# Side-chain edits in a minibinder against a Paramecium autophagy-related protein

The target is an autophagy-related protein from Paramecium, possibly a single domain of it.

Target sequence: MNSQALEATKTQSVKDYKAQHKLEDRKKRVQQYKEKYPEMTPMVVQKHPKAKIMSLTRPQFLVNQTVKFSEFKNQIRTKLQLSPQQTLFFYCGNNIISDDISLQELYNKYKDREDEFLYLNYSDCEVFGNQID

Starting binder sequence: MKINIDFKKVKSSKEWLKEIKKKSGGKLKGYEPAIMEMSDDKKDKPKFLIFLDKKGNLIKEIEIKNQ

Backbone model:
Amino acid sequence: MNSQALEATKTQSVKDYKAQHKLEDRKKRVQQYKEKYPEMTPMVVQKHPKAKIMSLTRPQFLVNQTVKFSEFKNQIRTKLQLSPQQTLFFYCGNNIISDDISLQELYNKYKDREDEFLYLNYSDCEVFGNQID
Amino acid sequence: MKINIDFKKVKSSKEWLKEIKKKSGGKLKGYEPAIMEMSDDKKDKPKFLIFLDKKGNLIKEIEIKNQ
């Protein structure tokens, strides 16, 4: 195993999931997940484009409906090897996500209208500047 | 912690979850995966399974090694 390739993979910016996967493939993937794992919430979790934090190696997660969002956040913190002093924020689009939201409420409110993945971005910074479209 | 699964022999989600629980020595009896980190291949297979207790504490994280 090439340790330098592993390090590059961990630090490499992951391209936007929607840019890498056609809509029909994303729809199909979500429906397959719902069929196989009906108790799970399908998510794509990626670094916010402007954040200077490590990218996750694998962006796709299935999270059981019984899991609190704060518990999911804690597991992402572990995968990112964050210290207790480092803060992690999650966003759906421009909306910061509170630790108190239920996963069911989060999914129903923010799931993608076309493919039904829940798209989350994470950042070490609470405030971002908006880019012009 | 690391479990080998032959995904060619195990075709359904229920079947490979049973295999994972069997190989874990029964310590996961009564639990379902809390979080699954999916493989980045085009198959609907997990790379990691994370089991949490009712208080949200980590019980076990299992890495799935593909043969």
């Amino acid at each position: 195993m090439n340790s330098q390739a592993l390090e590059a993979t961990k630090t490499q910016s992951v391209k936007d999931y929607k840019a890498q996967h056609k809509l029909e493939d994303r729809k199909k993937r979500v429906q397959q997940y719902k069929e196989k794992y009906p108790e799970m919430t399908p998510m794509v979790v990626q670094k916010h484009p402007k954040a200077k934090i490590m990218s996750l190696t694998r962006p796709q997660f299935l999270v059981n409906q019984t899991v609190k969002f704060s518990e999911f956040k804690n597991q992402i913190r572990t995968k990112l090897q964050l210290s207790p002093q480092q803060t992690l924020f999650f966003y759906c689009g421009n909306n910061i996500i509170s630790d108190d939201i239920s996963l069911q409420e989060l999914y129903n409110k923010y799931k993608d209208r076309e493919d039904e993945f829940l798209y989350l971005n994470y950042s070490d910074c609470e405030v971002f500047g908006n880019q012009i479209d | 912690m690391k479990i080998n699964i032959d995904f060619k022999k195990v075709k359904s989600s229920k079947e490979w979850l049973k295999e994972i629980k069997k190989k874990s020595g029964g310590k996961l009896k009564g639990y379902e995966p809390a979080i699954m980190e999916m493989s980045d291949d085009k198959k609907d297979k997990p790379k990691f399974l994370i089991f949490l207790d009712k208080k949200g504490n980590l019980i076990k994280e299992i890495e799935i090694k593909n043969q």

Every structure and outcome below is a computer prediction, and nothing was measured.

1. If the binder takes tyrosine in place of Asp41, its complex with the target is predicted to form about as readily. The aspartate, in a loop, only grazes the target's Arg29. The tyrosine reaches the target's His21, and its backbone hydrogen-bonds to Arg29, without evident benefit. The starting design remains the running best.

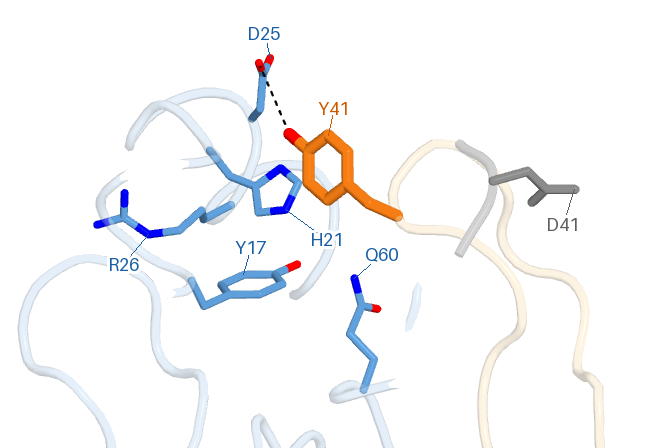
Tyrosine in place of Asp41 near the target's His21 and Gln60, with the old binder laid onto the new pose, the old side chain gray, the new one orange and target residues blue. In every panel, a dashed line is a polar contact in that particular model; the discussion ignores those that don't recur across predictions.

2. With methionine in place of Pro46, the modelled binder holds the target far less firmly. This loop proline hardly meets the target's Tyr37, and the variant cannot be placed reliably, so contacts offer no explanation. Proline's ring restricts the backbone and may keep the loop in shape. Pro46 stays.

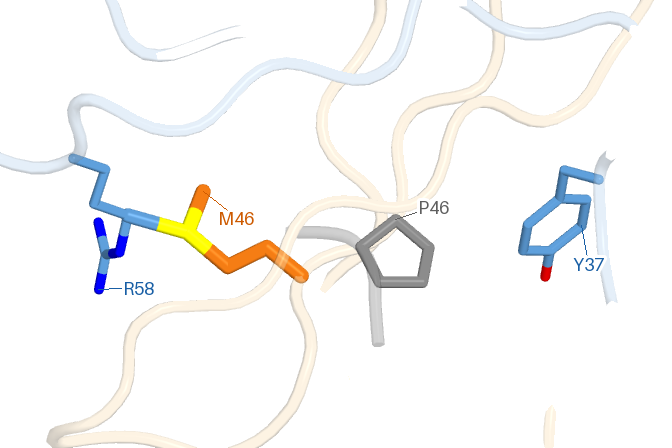
Methionine in place of Pro46, with the target's Tyr37 and Arg58.

3. What arginine in place of Ile35, asparagine in place of Asp40 and glutamate in place of Asp41 produce is much weaker predicted binding. Ile35, on the binder's second strand, rests against the target's Val63, Phe72 and Gln75. Arginine hydrogen-bonds to Gln75 but leaves Val63 and brings positive charge near the target's Lys79, a plausible penalty. In the loop, Asn40 meets the target's Thr57 and Arg58, while Glu41 finds no lasting partner. The effects cannot be separated, and none of the edits is kept.

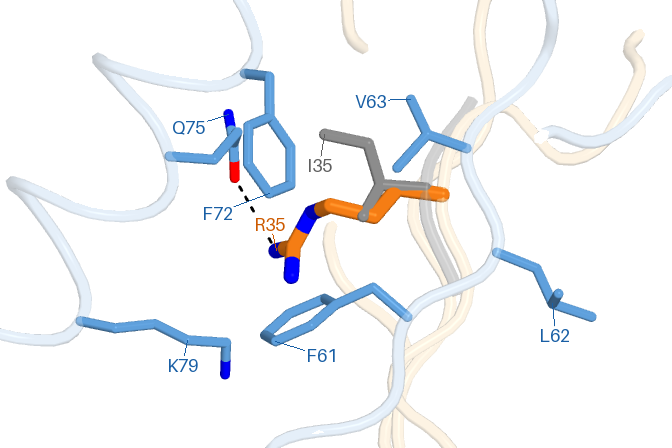
Arginine in place of Ile35, with the target's Phe61, Val63, Phe72, Gln75 and Lys79.

4. With glutamine in place of Ile35 and arginine in place of Lys55, interaction with the target is expected to be largely unaffected. Glutamine trades the isoleucine's contacts for the target's Phe61, and loop position 55 stays marginal to the target's Glu71. Isoleucine thus seems dispensable here, although the running best retains it.

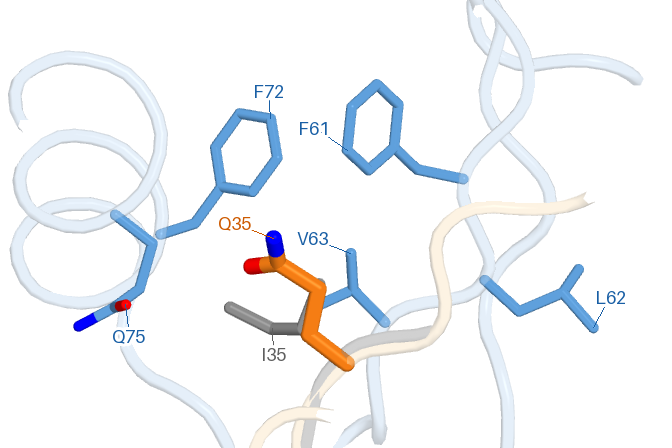
Glutamine in place of Ile35, with the target's Phe61, Val63, Phe72 and Gln75.

5. The next variant has asparagine in place of Asp44, and modelled binding holds steady. The loop aspartate forms salt bridges with Arg29 and Lys36 on a target helix, whereas asparagine hydrogen-bonds to Arg29 and Gln32 and stays against Tyr33. Neutral hydrogen bonds apparently serve as well as charge pairs here. The edit is not adopted.

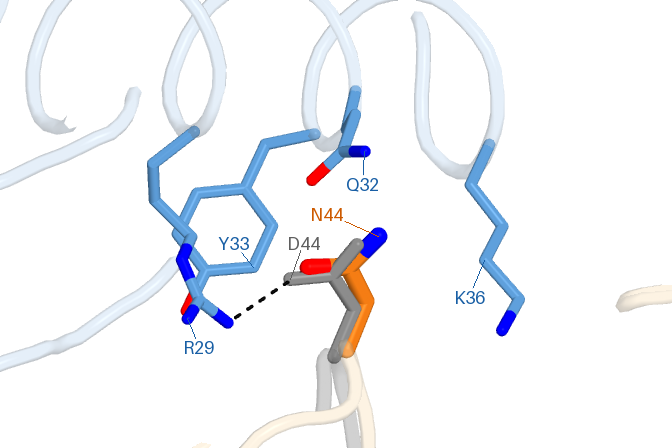
Asparagine in place of Asp44, with the target's Arg29, Gln32, Tyr33 and Lys36.

6. As far as predicted binding goes, methionine in place of Pro33 is neutral. The proline, just before the second strand, skims the target's Met40 and Asn64. Methionine makes a backbone hydrogen bond to Asn64, but its longer side chain finds no partner. The running best is unchanged.

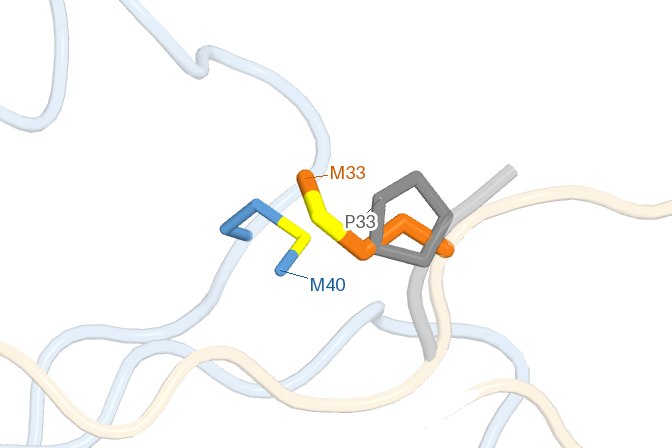
Methionine in place of Pro33, with the target's Met40.

7. If the binder takes threonine in place of Ile35, asparagine in place of Asp41 and alanine in place of Glu61, the complex is predicted to form far less readily. No dependable pose emerges. Threonine offers less hydrophobic surface to the target's Val63 and Phe72, and alanine cannot reproduce the fourth strand's salt bridge to the target's Lys79. Either could matter, but no edit is isolated, and all are discarded.

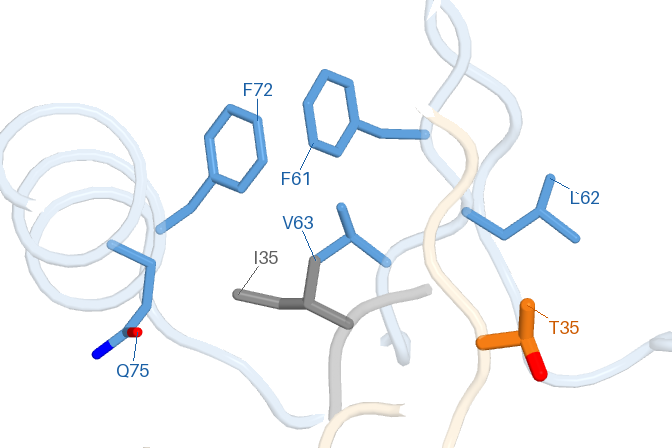
Threonine in place of Ile35, laid onto the earlier design's pose, with the target's Val63, Phe72 and Gln75.

8. With aspartate in place of Glu37, isoleucine in place of Met38 and serine in place of Lys47, the modelled binder holds the target less firmly. The shorter acid loses the salt bridges to the target's Arg58 and Lys79, and the binder's Glu61 also parts from Lys79. Isoleucine preserves backbone pairing with the target's Gln60 but no longer reaches Tyr33. Ser47, on the third strand, hydrogen-bonds to Arg58. The second-strand losses may outweigh that gain, and the variant is dropped.

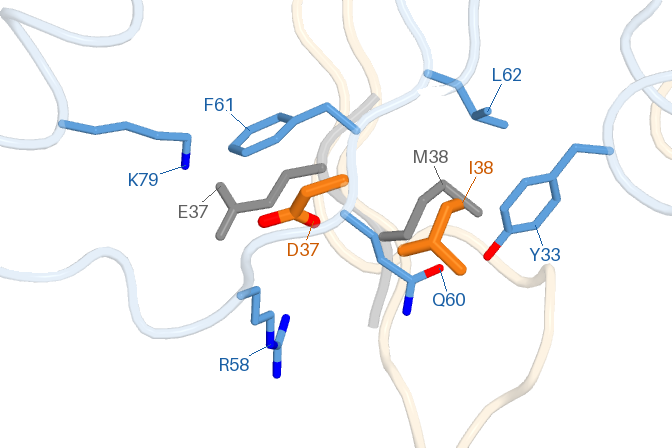
Aspartate in place of Glu37 and isoleucine in place of Met38, with the target's Tyr33, Arg58, Gln60 and Lys79.

9. What histidine in place of Ser39, isoleucine in place of Lys42 and glutamate in place of Gly56 produce is weaker predicted binding. None of the new loop residues engages the target appreciably. Position 42 loses its backbone hydrogen bond to the target's Arg29, and the binder's Asp44 leaves the target's Tyr33, suggesting a disturbed loop. These edits are set aside.

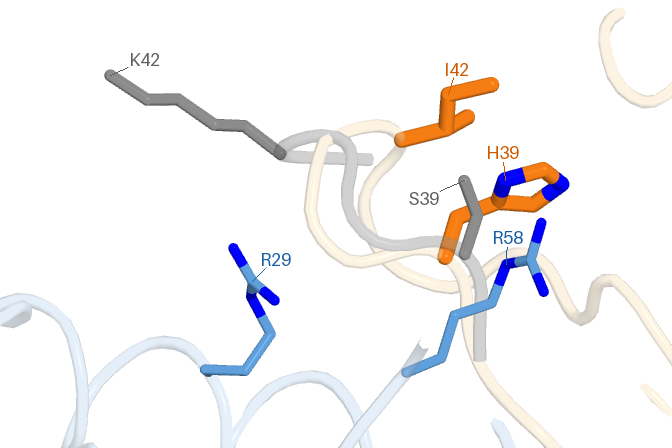
Histidine in place of Ser39 and isoleucine in place of Lys42, with the target's Arg29 and Arg58.

10. With proline in place of Asp44 and valine in place of Phe48, interaction with the target is expected to be favoured. Proline gives up the aspartate's salt bridges and lies against the target's Arg29 and Tyr33. The binder's Asp40 now pairs with Arg29 and hydrogen-bonds to the target's His21 and Gln60. Position 48, on the third strand, remains peripheral. A stiffer, repositioned loop could explain the gain, though neither edit is tested alone. This variant becomes the running best.

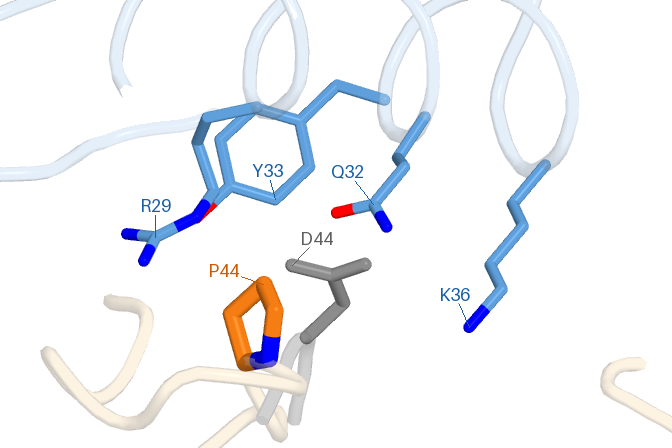
Proline in place of Asp44, with the target's Arg29, Gln32, Tyr33 and Lys36.

11. Valine is tried in place of Glu37, and binding holds steady in the model. The salt bridges to the target's Arg58 and Lys79 disappear, but valine, which suits a strand, sits against Arg58 and Phe61. Lost charge pairing at this position is therefore unlikely to explain variant 8 by itself. Glu37 is retained.

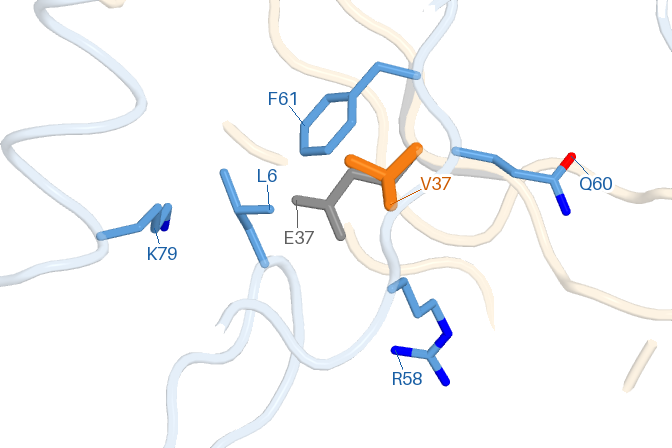
Valine in place of Glu37, with the target's Arg58, Phe61 and Lys79.

12. For predicted binding, isoleucine in place of Ala34, proline in place of Met38 and isoleucine in place of Lys47 are together strongly detrimental. Ile34 keeps its backbone bond to the target's Asn64 and adds contact with Val67, while Ile47 withdraws from the target's Arg58. Proline has no amide hydrogen, and the backbone pairing of position 38 with the target's Gln60 is lost. That break is a likely but unproven cause. The running best stands.

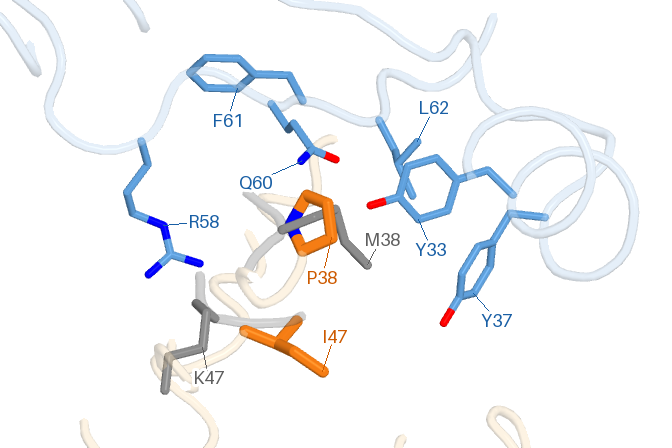
Proline in place of Met38 and isoleucine in place of Lys47, with the target's Tyr33, Arg58, Gln60 and Leu62.

13. If the binder takes proline in place of Ser13, the complex is predicted to form more readily. In the running best this serine, in the first helix, only brushes the target's Lys36 and Tyr37. Proline settles against both, probably because its nonpolar ring suits the lysine's aliphatic stem and the aromatic tyrosine. The edit is carried forward.

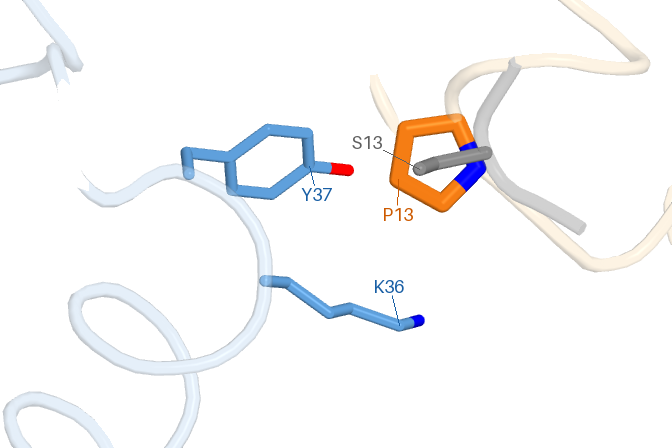
Proline in place of Ser13, with the target's Lys36 and Tyr37.

14. With aspartate in place of Lys55, the modelled binder holds the target about as firmly. Both residues lie at the fringe of the target's Glu71, apparently too remote for the charge reversal to matter. Lys55 stays.

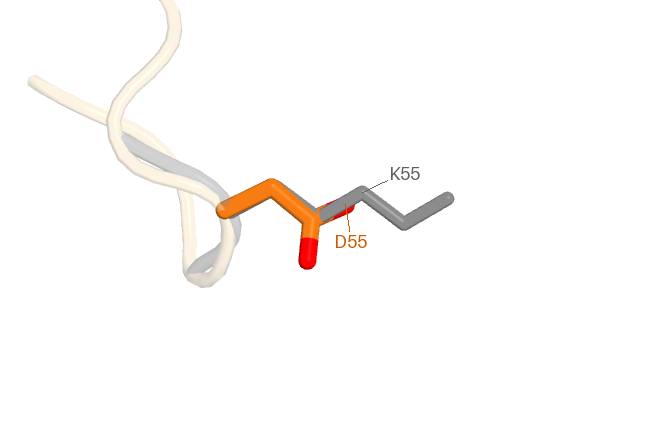
Aspartate in place of Lys55, with no target residue near enough to draw.

15. What glutamate in place of Lys43, asparagine in place of Lys45 and serine in place of Lys47 produce is tighter predicted binding. The loop lysines have no stable partners, and their replacements only skim the target. Ser47 adds a hydrogen bond to the target's Arg58. The backbones of binder residues 42 and 44 bond to the target's Arg29 and Tyr37 respectively, although Asp40 loses its salt bridge. Less positive charge beside a basic surface plausibly helps, but Ser47 also appears in variant 8 and cannot take sole credit. All three edits enter the running best.

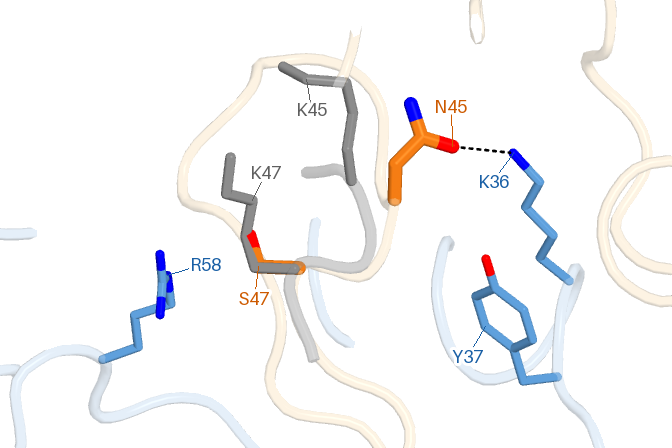
Serine in place of Lys47 and asparagine in place of Lys45, with the target's Lys36, Tyr37 and Arg58.

16. With arginine in place of Pro44, interaction with the target is expected to be essentially unaffected. Arginine preserves the proline's contacts with the target's Gln32, Tyr33 and Tyr37 and adds a hydrogen bond to Gln32, but approaches the like-charged Arg29. Neighbouring loop bonds rearrange, and gains and losses seem to cancel. Proline is kept, though it appears not to be essential.

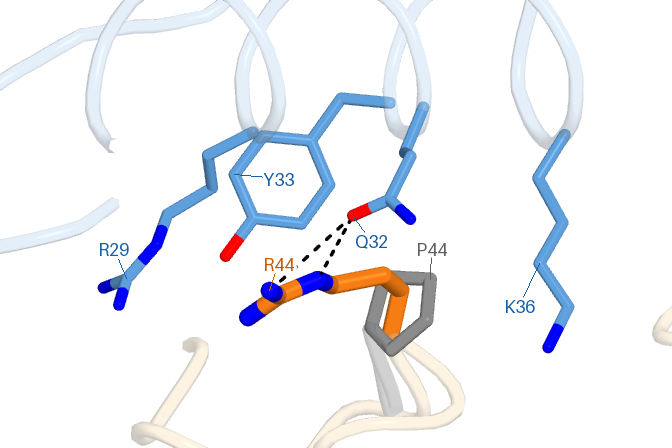
Arginine in place of Pro44, with the target's Arg29, Gln32, Tyr33 and Lys36.

17. The next variant has leucine in place of Ile35, glycine in place of Pro44 and arginine in place of Leu52, and modelled binding drops. Leucine keeps the isoleucine's partners and adds the target's Phe61. Arg52, on the third strand, exchanges contact with the target's Gln75 for a salt bridge to Glu71. Glycine leaves the target's Gln32 and Tyr33 uncovered and may loosen the loop, though its share of the loss is unknown. No edit is retained.

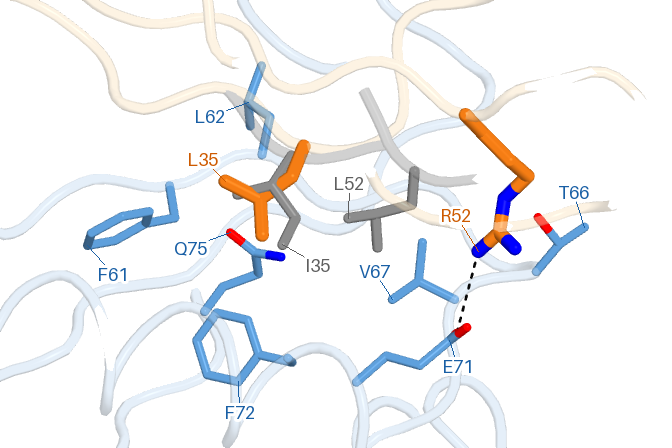
Leucine in place of Ile35 and arginine in place of Leu52, with the target's Phe61, Glu71, Phe72 and Gln75.

18. As far as predicted binding goes, aspartate in place of Glu32 is neutral. Either acid makes only glancing contact from its loop with the target's Asn64, so side-chain length seems unimportant. The running best is unchanged.

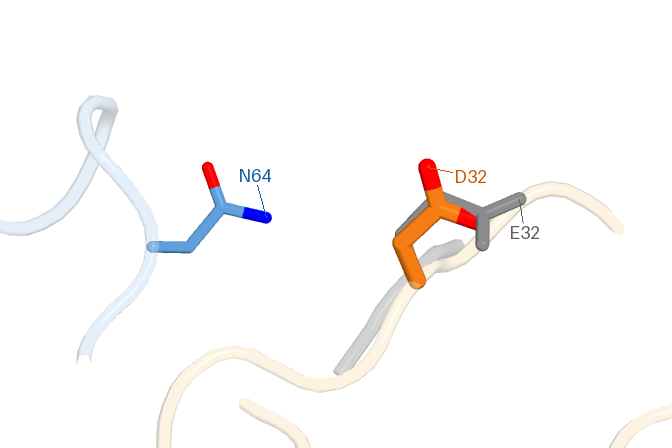
Aspartate in place of Glu32, with the target's Asn64.

The best design overall is variant 15, which carries Pro13, Glu43, Pro44, Asn45, Ser47 and Val48. It is predicted to bind far better than the starting design, with a confidently modelled interface.

Final binder sequence: MKINIDFKKVKSPKEWLKEIKKKSGGKLKGYEPAIMEMSDDKEPNPSVLIFLDKKGNLIKEIEIKNQ

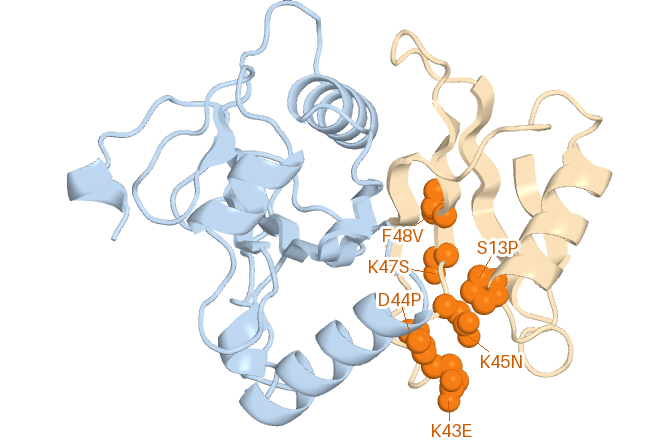
The whole final complex, with the target pale blue, the binder pale orange and side chains that differ from the start as orange spheres.

The predictions favour a binder whose strand pairs through the backbones of Ala34, Met36 and Met38 with the target's Asn64, Leu62 and Gln60. The methionines lay long, nonpolar side chains across the target's Tyr33, Tyr37, Met40 and Leu62. The binder's Trp16 and Pro13 also cover Tyr37, and the proline is the only gain traced to a single edit. Binder position 35 faces the target's Val63 and Phe72, where isoleucine fits and glutamine is tolerated.

Around the target's basic Arg29, Lys36, Arg58 and Lys79, the models favour fewer binder lysines at positions 43, 45 and 47, taken together, with serine at 47 bonding to Arg58. The binder's Glu37 and Glu61 supply salt bridges, although valine serves equally at 37. Position 44 accepts varied side chains that cover the target's Tyr33, while positions 32 and 55 appear indifferent to the edits tried. The predictions argue against methionine in place of Pro46 and, less certainly because these edits come in combinations, against proline within the paired strand, arginine or threonine at 35, and glycine at 44.